# Reading a minibinder's interface with acyl-CoA thioesterase

An aspartate on a helix near the C terminus of acyl-CoA thioesterase had mixed company in the starting model: a 64-residue minibinder offered it a hydrogen bond from a serine, but also placed a negatively charged glutamate close by.

Target sequence: MGGFGPVPELDPRRRPRHHTGPAAAGPLGSRPVTAHRTTIRVRFYELDPYNHVNHSVYVSYFESARVELLAEAGYSLASMRANGRSIVVSEIQTKFHASAEELDELTIETEVLEFKRVTTTWRQRILRGDDLICSQDLRAALIDERGRPVRFDDAMLDALSIYAAAPSDPEPT

Starting binder: MGMKAYLVKWKGKEYVLVVWQSDEDIKDGYPYRVVLKDADGNVLKFRMSEEEFEEFVKSIEVLQ

Structure prediction before any mutation:
């Protein structure tokens, strides 16, 4: 009678008796400590005719960051293919907030919002210092060699758990 | 086996709490994986029995 039930939903209104009121924002309230971070410097050949990074390049930056995150967690694309697995993206929503230019140093932040049985949702953003340049949400699935969705195994969930985001944020603008 | 994350206060300190279950852990009698990550990036990982998890939940305040 082993339990395969969903992770329990914790009630955010539950409070210890000795909790003081709405305390000042804690150190986690404004910064995504769960985010994987990498940096990239914009190259001249990534610019459009207006000297701004081409919109499609941001999507490539986001993909590179996800690949780097997976490799650091022990799931390089090569190792996943060797085990008969690949990741397919089914949906991307990209928002362009500001333009980046040649030699800008950009930070790419990546968090995992959700793991379901066979799908996962990721949130990413690109920052120049404190300026939001681009943001992206995406949905992906793990598939086998026949193209069928498969479940994320326990080792992969454990490895990615440190990038899981708390679902407290309003959607960025 | 969904994975869920919460912002919590535990023992007077804020953490991102991550919780999930795995088939192997359930068979071992420790059905909950619990990860706590603080603002400095320090990570604590636990496997909890049903009873241990119930006690842990009593000791936290879910913030978001």
């Amino acid at each position: 009678m082993g339990g395969f039930g969903p992770v329990p939903e914790l009630d955010p209104r539950r409070r210890p008796r000795h909790h003081t009121g709405p305390a000042a924002a804690g150190p986690l309230g404004s910064r995504p400590v769960t985010a994987h971070r990498t940096t990239i410097r914009v190259r001249f050949y990534e610019l459009d005719p207006y000297n701004h990074v081409n919109h499609s390049v941001y999507v490539s930056y986001f993909e590179s960051a996800r690949v780097e995150l997976l490799a650091e967690a022990g799931y390089s694309l090569a190792s996943m293919r060797a085990n008969g697995r690949s990741i397919v993206v089914s949906e991307i929503q990209t928002k362009f907030h500001a333009s980046a230019e040649e030699l800008d140093e950009l930070t790419i932040e990546t968090e995992v919002l959700e793991f379901k049985r066979v799908t996962t949702t990721w949130r990413q953003r690109i920052l120049r210092g404190d300026d939001l340049i681009c943001s992206q949400d995406l949905r992906a699935a793990l598939i086998d060699e026949r193209g069928r969705p498969v479940r994320f195994d326990d080792a992969m969930l454990d490895a990615l758990s440190i990038y899981a985001a708390a679902p407290s944020d309003p959607e960025p603008t | 086996m969904g994975m869920k994350a919460y912002l919590v206060k535990w023992k007077g300190k804020e953490y991102v709490l991550v919780v999930w279950q795995s088939d192997e852990d359930i068979k071992d009698g420790y059905p909950y994986r619990v990860v706590l990550k603080d603002a400095d990036g320090n990570v604590l990982k636990f496997r909890m029995s049903e009873e241990e998890f119930e006690e842990f939940v009593k000791s936290i305040e879910v913030l978001q």

That aspartate was target D154, and its neighbours were binder S22 and E24. Every structure and binding outcome described here was computed rather than measured. Each mutant was built on the running best, and edits always refer to the binder.

## The sheet face and its edges

The combined V18Y, E24N, K37Y and V57Q change was predicted to hurt binding badly. Binder V18 had rested on target A164, and binder V57 on target L10, while binder K37 had hydrogen-bonded to the target backbone at V33 and I162. E24N removed a charge near target D154, but any benefit was hidden in a mutant that could not be placed reliably.

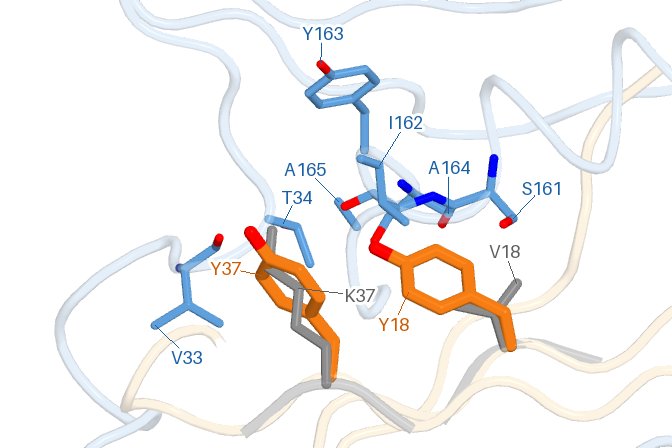
K37Y and V18Y laid onto the earlier pose near target V33, I162 and A164, with old side chains gray, new ones orange and target residues blue. Here and below, any dashes link polar atoms that lie close in one sampled model; the discussion ignores those that don't recur across predictions.

For M1G, predicted binding came out level with the running best, still the starting design. The loop methionine had only grazed target L157, and glycine only grazed target F115. Elsewhere, some packing on target P27 and L28 was traded for packing on target P32 and I162. The edit was not kept.

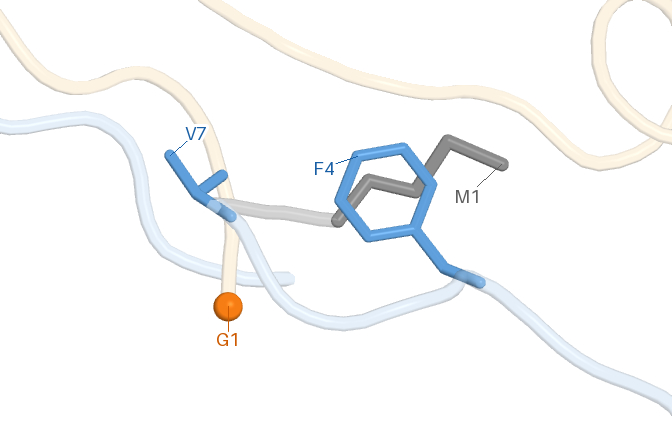
M1G near target F4 and V7, with the old binder laid onto the new pose.

Following V18Y alone, the modelled complex was far less stable. Valine on the second strand had packed against target A164, and tyrosine left no dependable pose. The large ring probably did not fit where the sheet lay against the target.

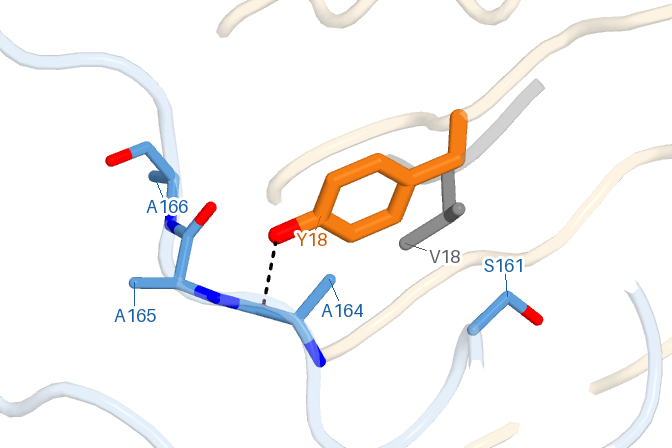
V18Y beside target S161, A164, A165 and A166.

The short version for S22T, E24D, I26L and K37D: much worse predicted binding. The edits altered the serine bonded to target D154, the acid beside it and a helix residue touching target G3. They also replaced lysine with a side chain unable to donate its hydrogen bonds to the target backbone. No clear pose emerged, and no single edit could be blamed.

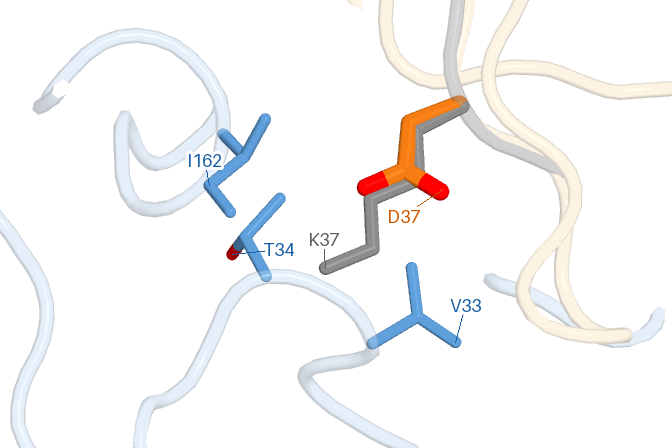
K37D laid onto the earlier pose beside target V33, T34 and I162.

The E61A change helped predicted binding and made a new running best. Glutamate on the last strand had lain against target P16, whereas alanine had no lasting partner. Binder L17 and D23 picked up target L10 and M1, respectively, while the hydrogen bond from binder Y6 to the target P8 backbone disappeared, along with some packing. This mixed exchange did not clearly explain the gain.

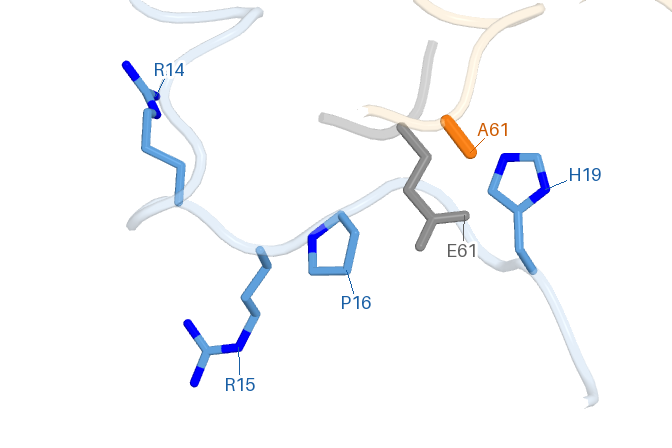
E61A near target R14, R15, P16 and H19.

## Around the target helix

For K37A, the computed result was a large loss relative to the running best. Lysine had reached from the third strand to lie against target V33 and hydrogen-bond to the backbone of target I162. Alanine gave no reliable placement, suggesting that the lysine's length and amino group tied these two target segments together.

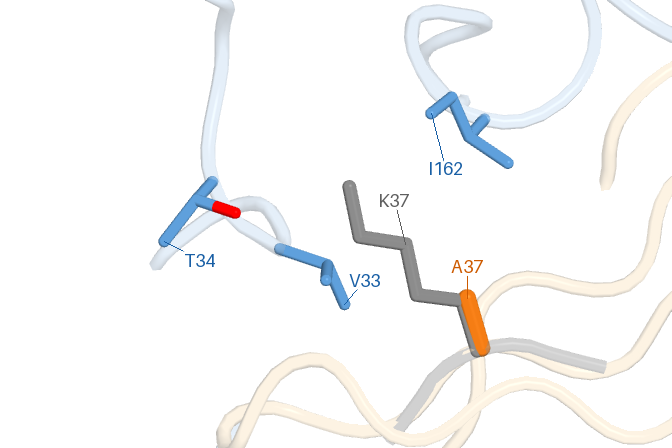
K37A laid onto the earlier pose near target V33, T34 and I162.

Following Y6I, V19L, S22A and E24D, the complex was predicted to be much less stable. Binder Y6 had packed against target L10, which binder V19 only brushed. S22A deleted the hydroxyl facing target D154, while E24D kept a negative charge nearby. With the pose uncertain and the edits combined, their effects could not be separated.

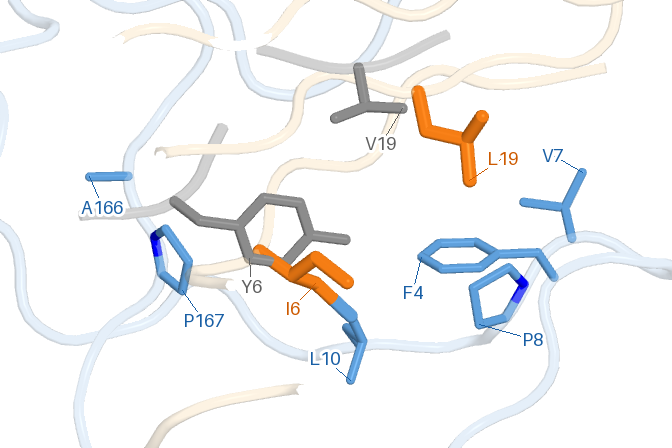
Y6I and V19L near target V7, P8, L10 and A166.

The short version for S22R: binding was expected to be far worse. The small loop serine had hydrogen-bonded to target D154, and arginine yielded no convincing complex. A positive charge can look attractive beside an aspartate, but this position apparently depended on serine's short reach and geometry.

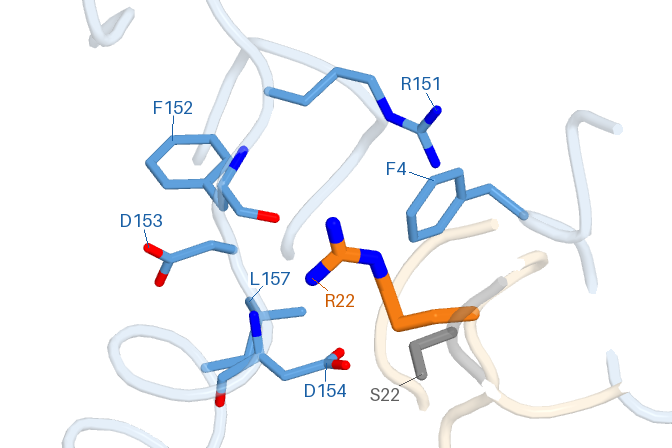
S22R laid onto the earlier pose near target R151, D153, D154 and L157.

Together, M1V, Y6S, I26V and R33Y hurt predicted binding. In the running best, binder M1 had made a backbone hydrogen bond with target G3 and packed along target F4, G5 and V7. The mutant sat in a different pose, with binder V1 just reaching target R117 and binder S6 skimming target P167. Binder Y33 packed against target D154 more than arginine had, and position 26 still lacked a steady partner. Lost packing may have outweighed that new contact.

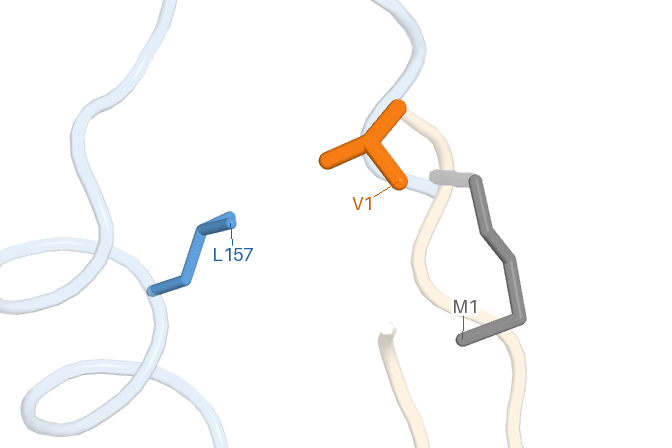
M1V with target L157, the old binder laid onto the new pose.

For K45Y, modelled binding fell far below the running best. This fourth-strand lysine had lain against target D158 and formed a salt bridge with it. Tyrosine could not supply the positive charge, a plausible reason why no trustworthy pose remained.

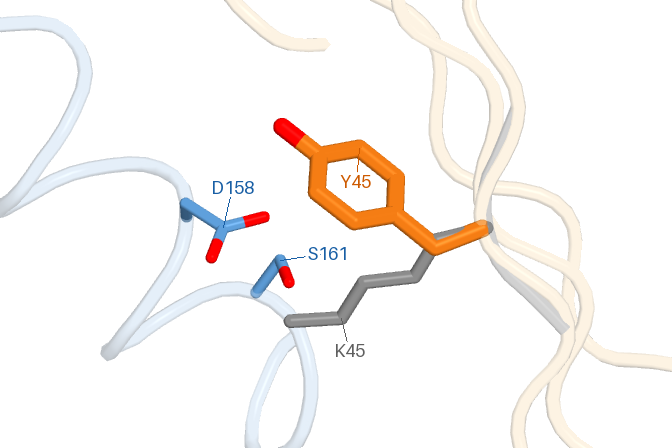
K45Y laid onto the earlier pose beside target D158 and S161.

Following M1G, V8I, V18A and V43I, the predicted complex was about equally stable, so the E61A design stayed the running best. Glycine gave up the methionine's hold on the target's N terminus, binder I8 made no steady contact, and binder I43 met target I162 as valine had. Binder A18 touched target A164 only lightly, while binder V35 gained packing on target S161. In this combination, a smaller residue at 18 was tolerated.

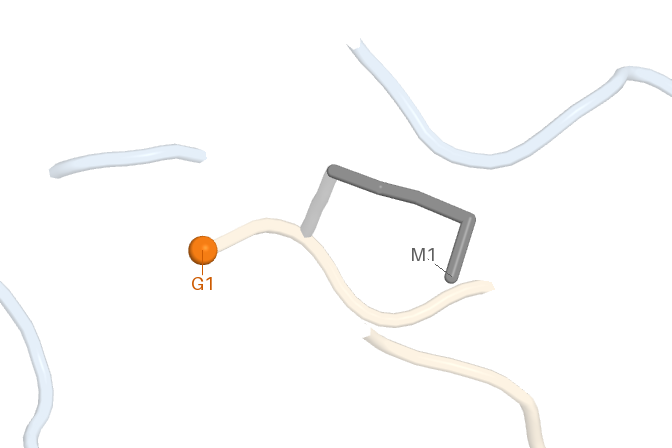
M1G with the old binder laid onto the new pose and no target residue near enough to draw.

## The second strand and the loop after it

The short version for Q21E: much better predicted binding, and a new running best. Glutamine at the end of the second strand had hardly reached target G3 and F4. Glutamate packed against that glycine and hydrogen-bonded to the phenylalanine's backbone, perhaps because a carboxylate is a strong acceptor for backbone NH groups. The pose shifted, bringing binder E24 against target D154 and shedding some packing on target M1, F4 and L10.

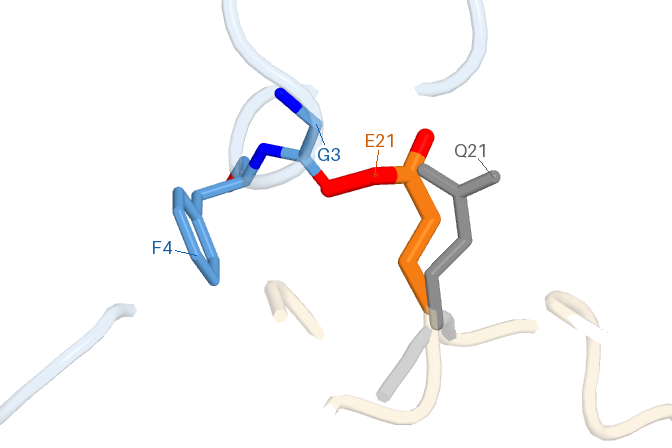
Q21E beside target G3 and F4.

The V16E, S22G, D23E and V62T set hurt computed binding severely and left the pose unresolved. It put a charge where binder V16 had packed against target T34, removed the hydroxyl bonded to target D154, and lengthened the acid paired with target R151. Binder V62 had only brushed target L10. Several of these edits could have done the damage.

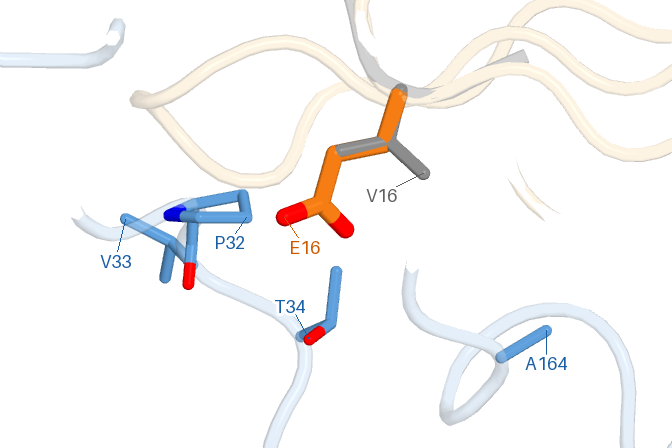
V16E laid onto the earlier pose near target P32, V33, T34 and A164.

For S22D alone, the prediction was a heavy loss against the running best. Serine's hydrogen bond to target D154 gave way to a model with no settled placement. Aspartate presumably both removed a donor and set one negative charge against another.

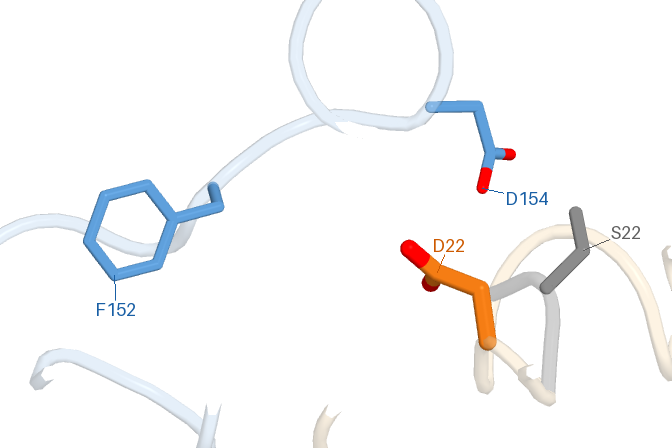
S22D laid onto the earlier pose beside target F152 and D154.

## The first strand and the surrounding sheet

Following M3I, the modelled complex was about as stable as before, and the edit was left behind. Isoleucine kept the packing and the backbone-to-backbone hydrogen bond with target F115, but exchanged target L157 and S161 for target F4. The pose shifted, with gains and losses elsewhere. A main-chain bond need not depend on one particular side chain, which may explain the tolerance.

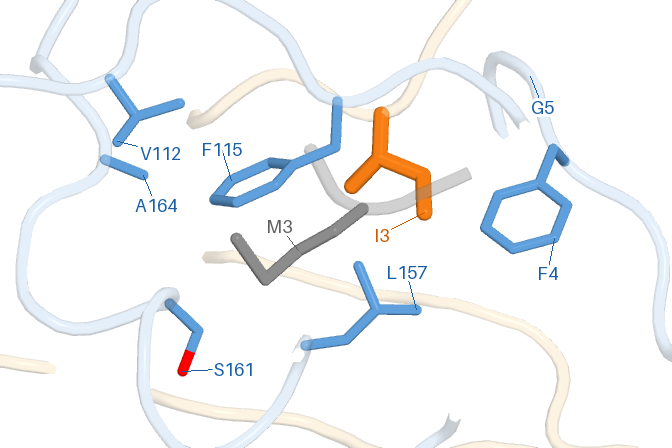
M3I among target F4, F115, L157 and S161.

The short version for Y6F: no real change in predicted binding, so tyrosine stayed. It had packed against target L10, whereas phenylalanine only skimmed target A166 in a shifted pose. Neither the hydroxyl nor that packing seemed essential.

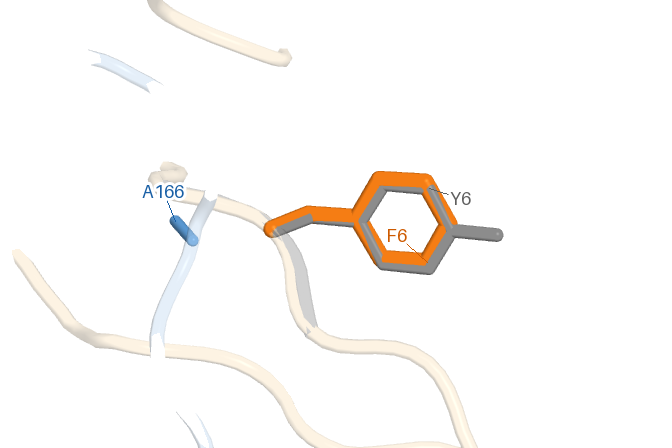
Y6F near target A166, with the old binder laid onto the new pose.

The Y6N change was predicted to hurt binding. Asparagine also lost target L10 as the pose moved, and only brushed target A166 and P167. The contacts did little to distinguish it from phenylalanine. An aromatic residue may simply have supported the binder's first strand better, since asparagine is a poor strand former.

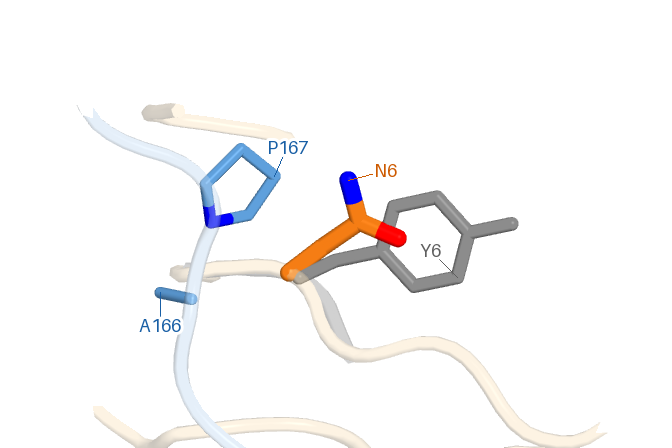
Y6N near target A166 and P167, with the old binder laid onto the new pose.

For K9R, V18A, S49T and A61E, the computed result was a gain over the running best, and all were kept. Binder positions 9 and 49 had no steady target contact before or after. Binder A18 eased off target A164, and binder V35 again met target S161, while binder M3 lost target L157. In the shifted pose, the restored binder E61 packed against and hydrogen-bonded to target H19 instead of its original partner, target P16. That new setting may have suited glutamate better, although no edit was isolated.

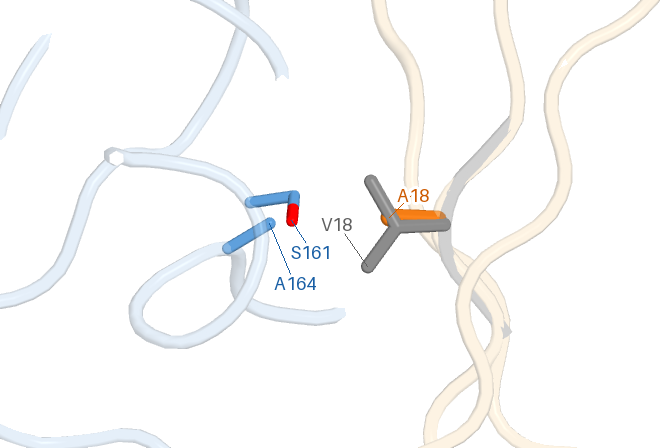
V18A near target S161 and A164, with the old binder laid onto the new pose.

## The interface as a whole

That last mutant was the overall best, predicted to bind far better than the start and with a confidently modelled interface. It carried K9R, V18A, Q21E and S49T, with position 61 back at its original glutamate.

Final binder: MGMKAYLVRWKGKEYVLAVWESDEDIKDGYPYRVVLKDADGNVLKFRMTEEEFEEFVKSIEVLQ

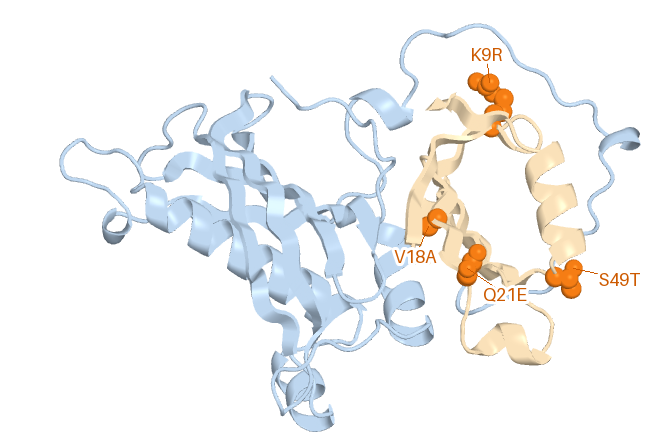
The whole final complex, with the target pale blue, the binder pale orange and side chains that differ from the start as orange spheres.

The predictions favored a binder with well-matched polar side chains along the target helix: serine at 22 for target D154, lysine at 45 for target D158, and lysine at 37 for the target backbone at V33 and I162. Glutamate at 21 gave the largest single-edit gain, although its contacts with target G3 and F4 did not persist in the final model.

Around these positions, binder W20, which was never edited, covered target L157, D158 and S161, and binder D23 paired with target R151. Hydrophobic side chains at binder positions 3, 16 and 43 met target F115, T34 and I162, respectively. The models also favored a small residue at binder position 18 and an aromatic one at 6. The things to avoid, by these predictions, were a bulky ring at 18, a small polar residue at 6, and giving up the serine at 22 or the lysine at 37 or 45.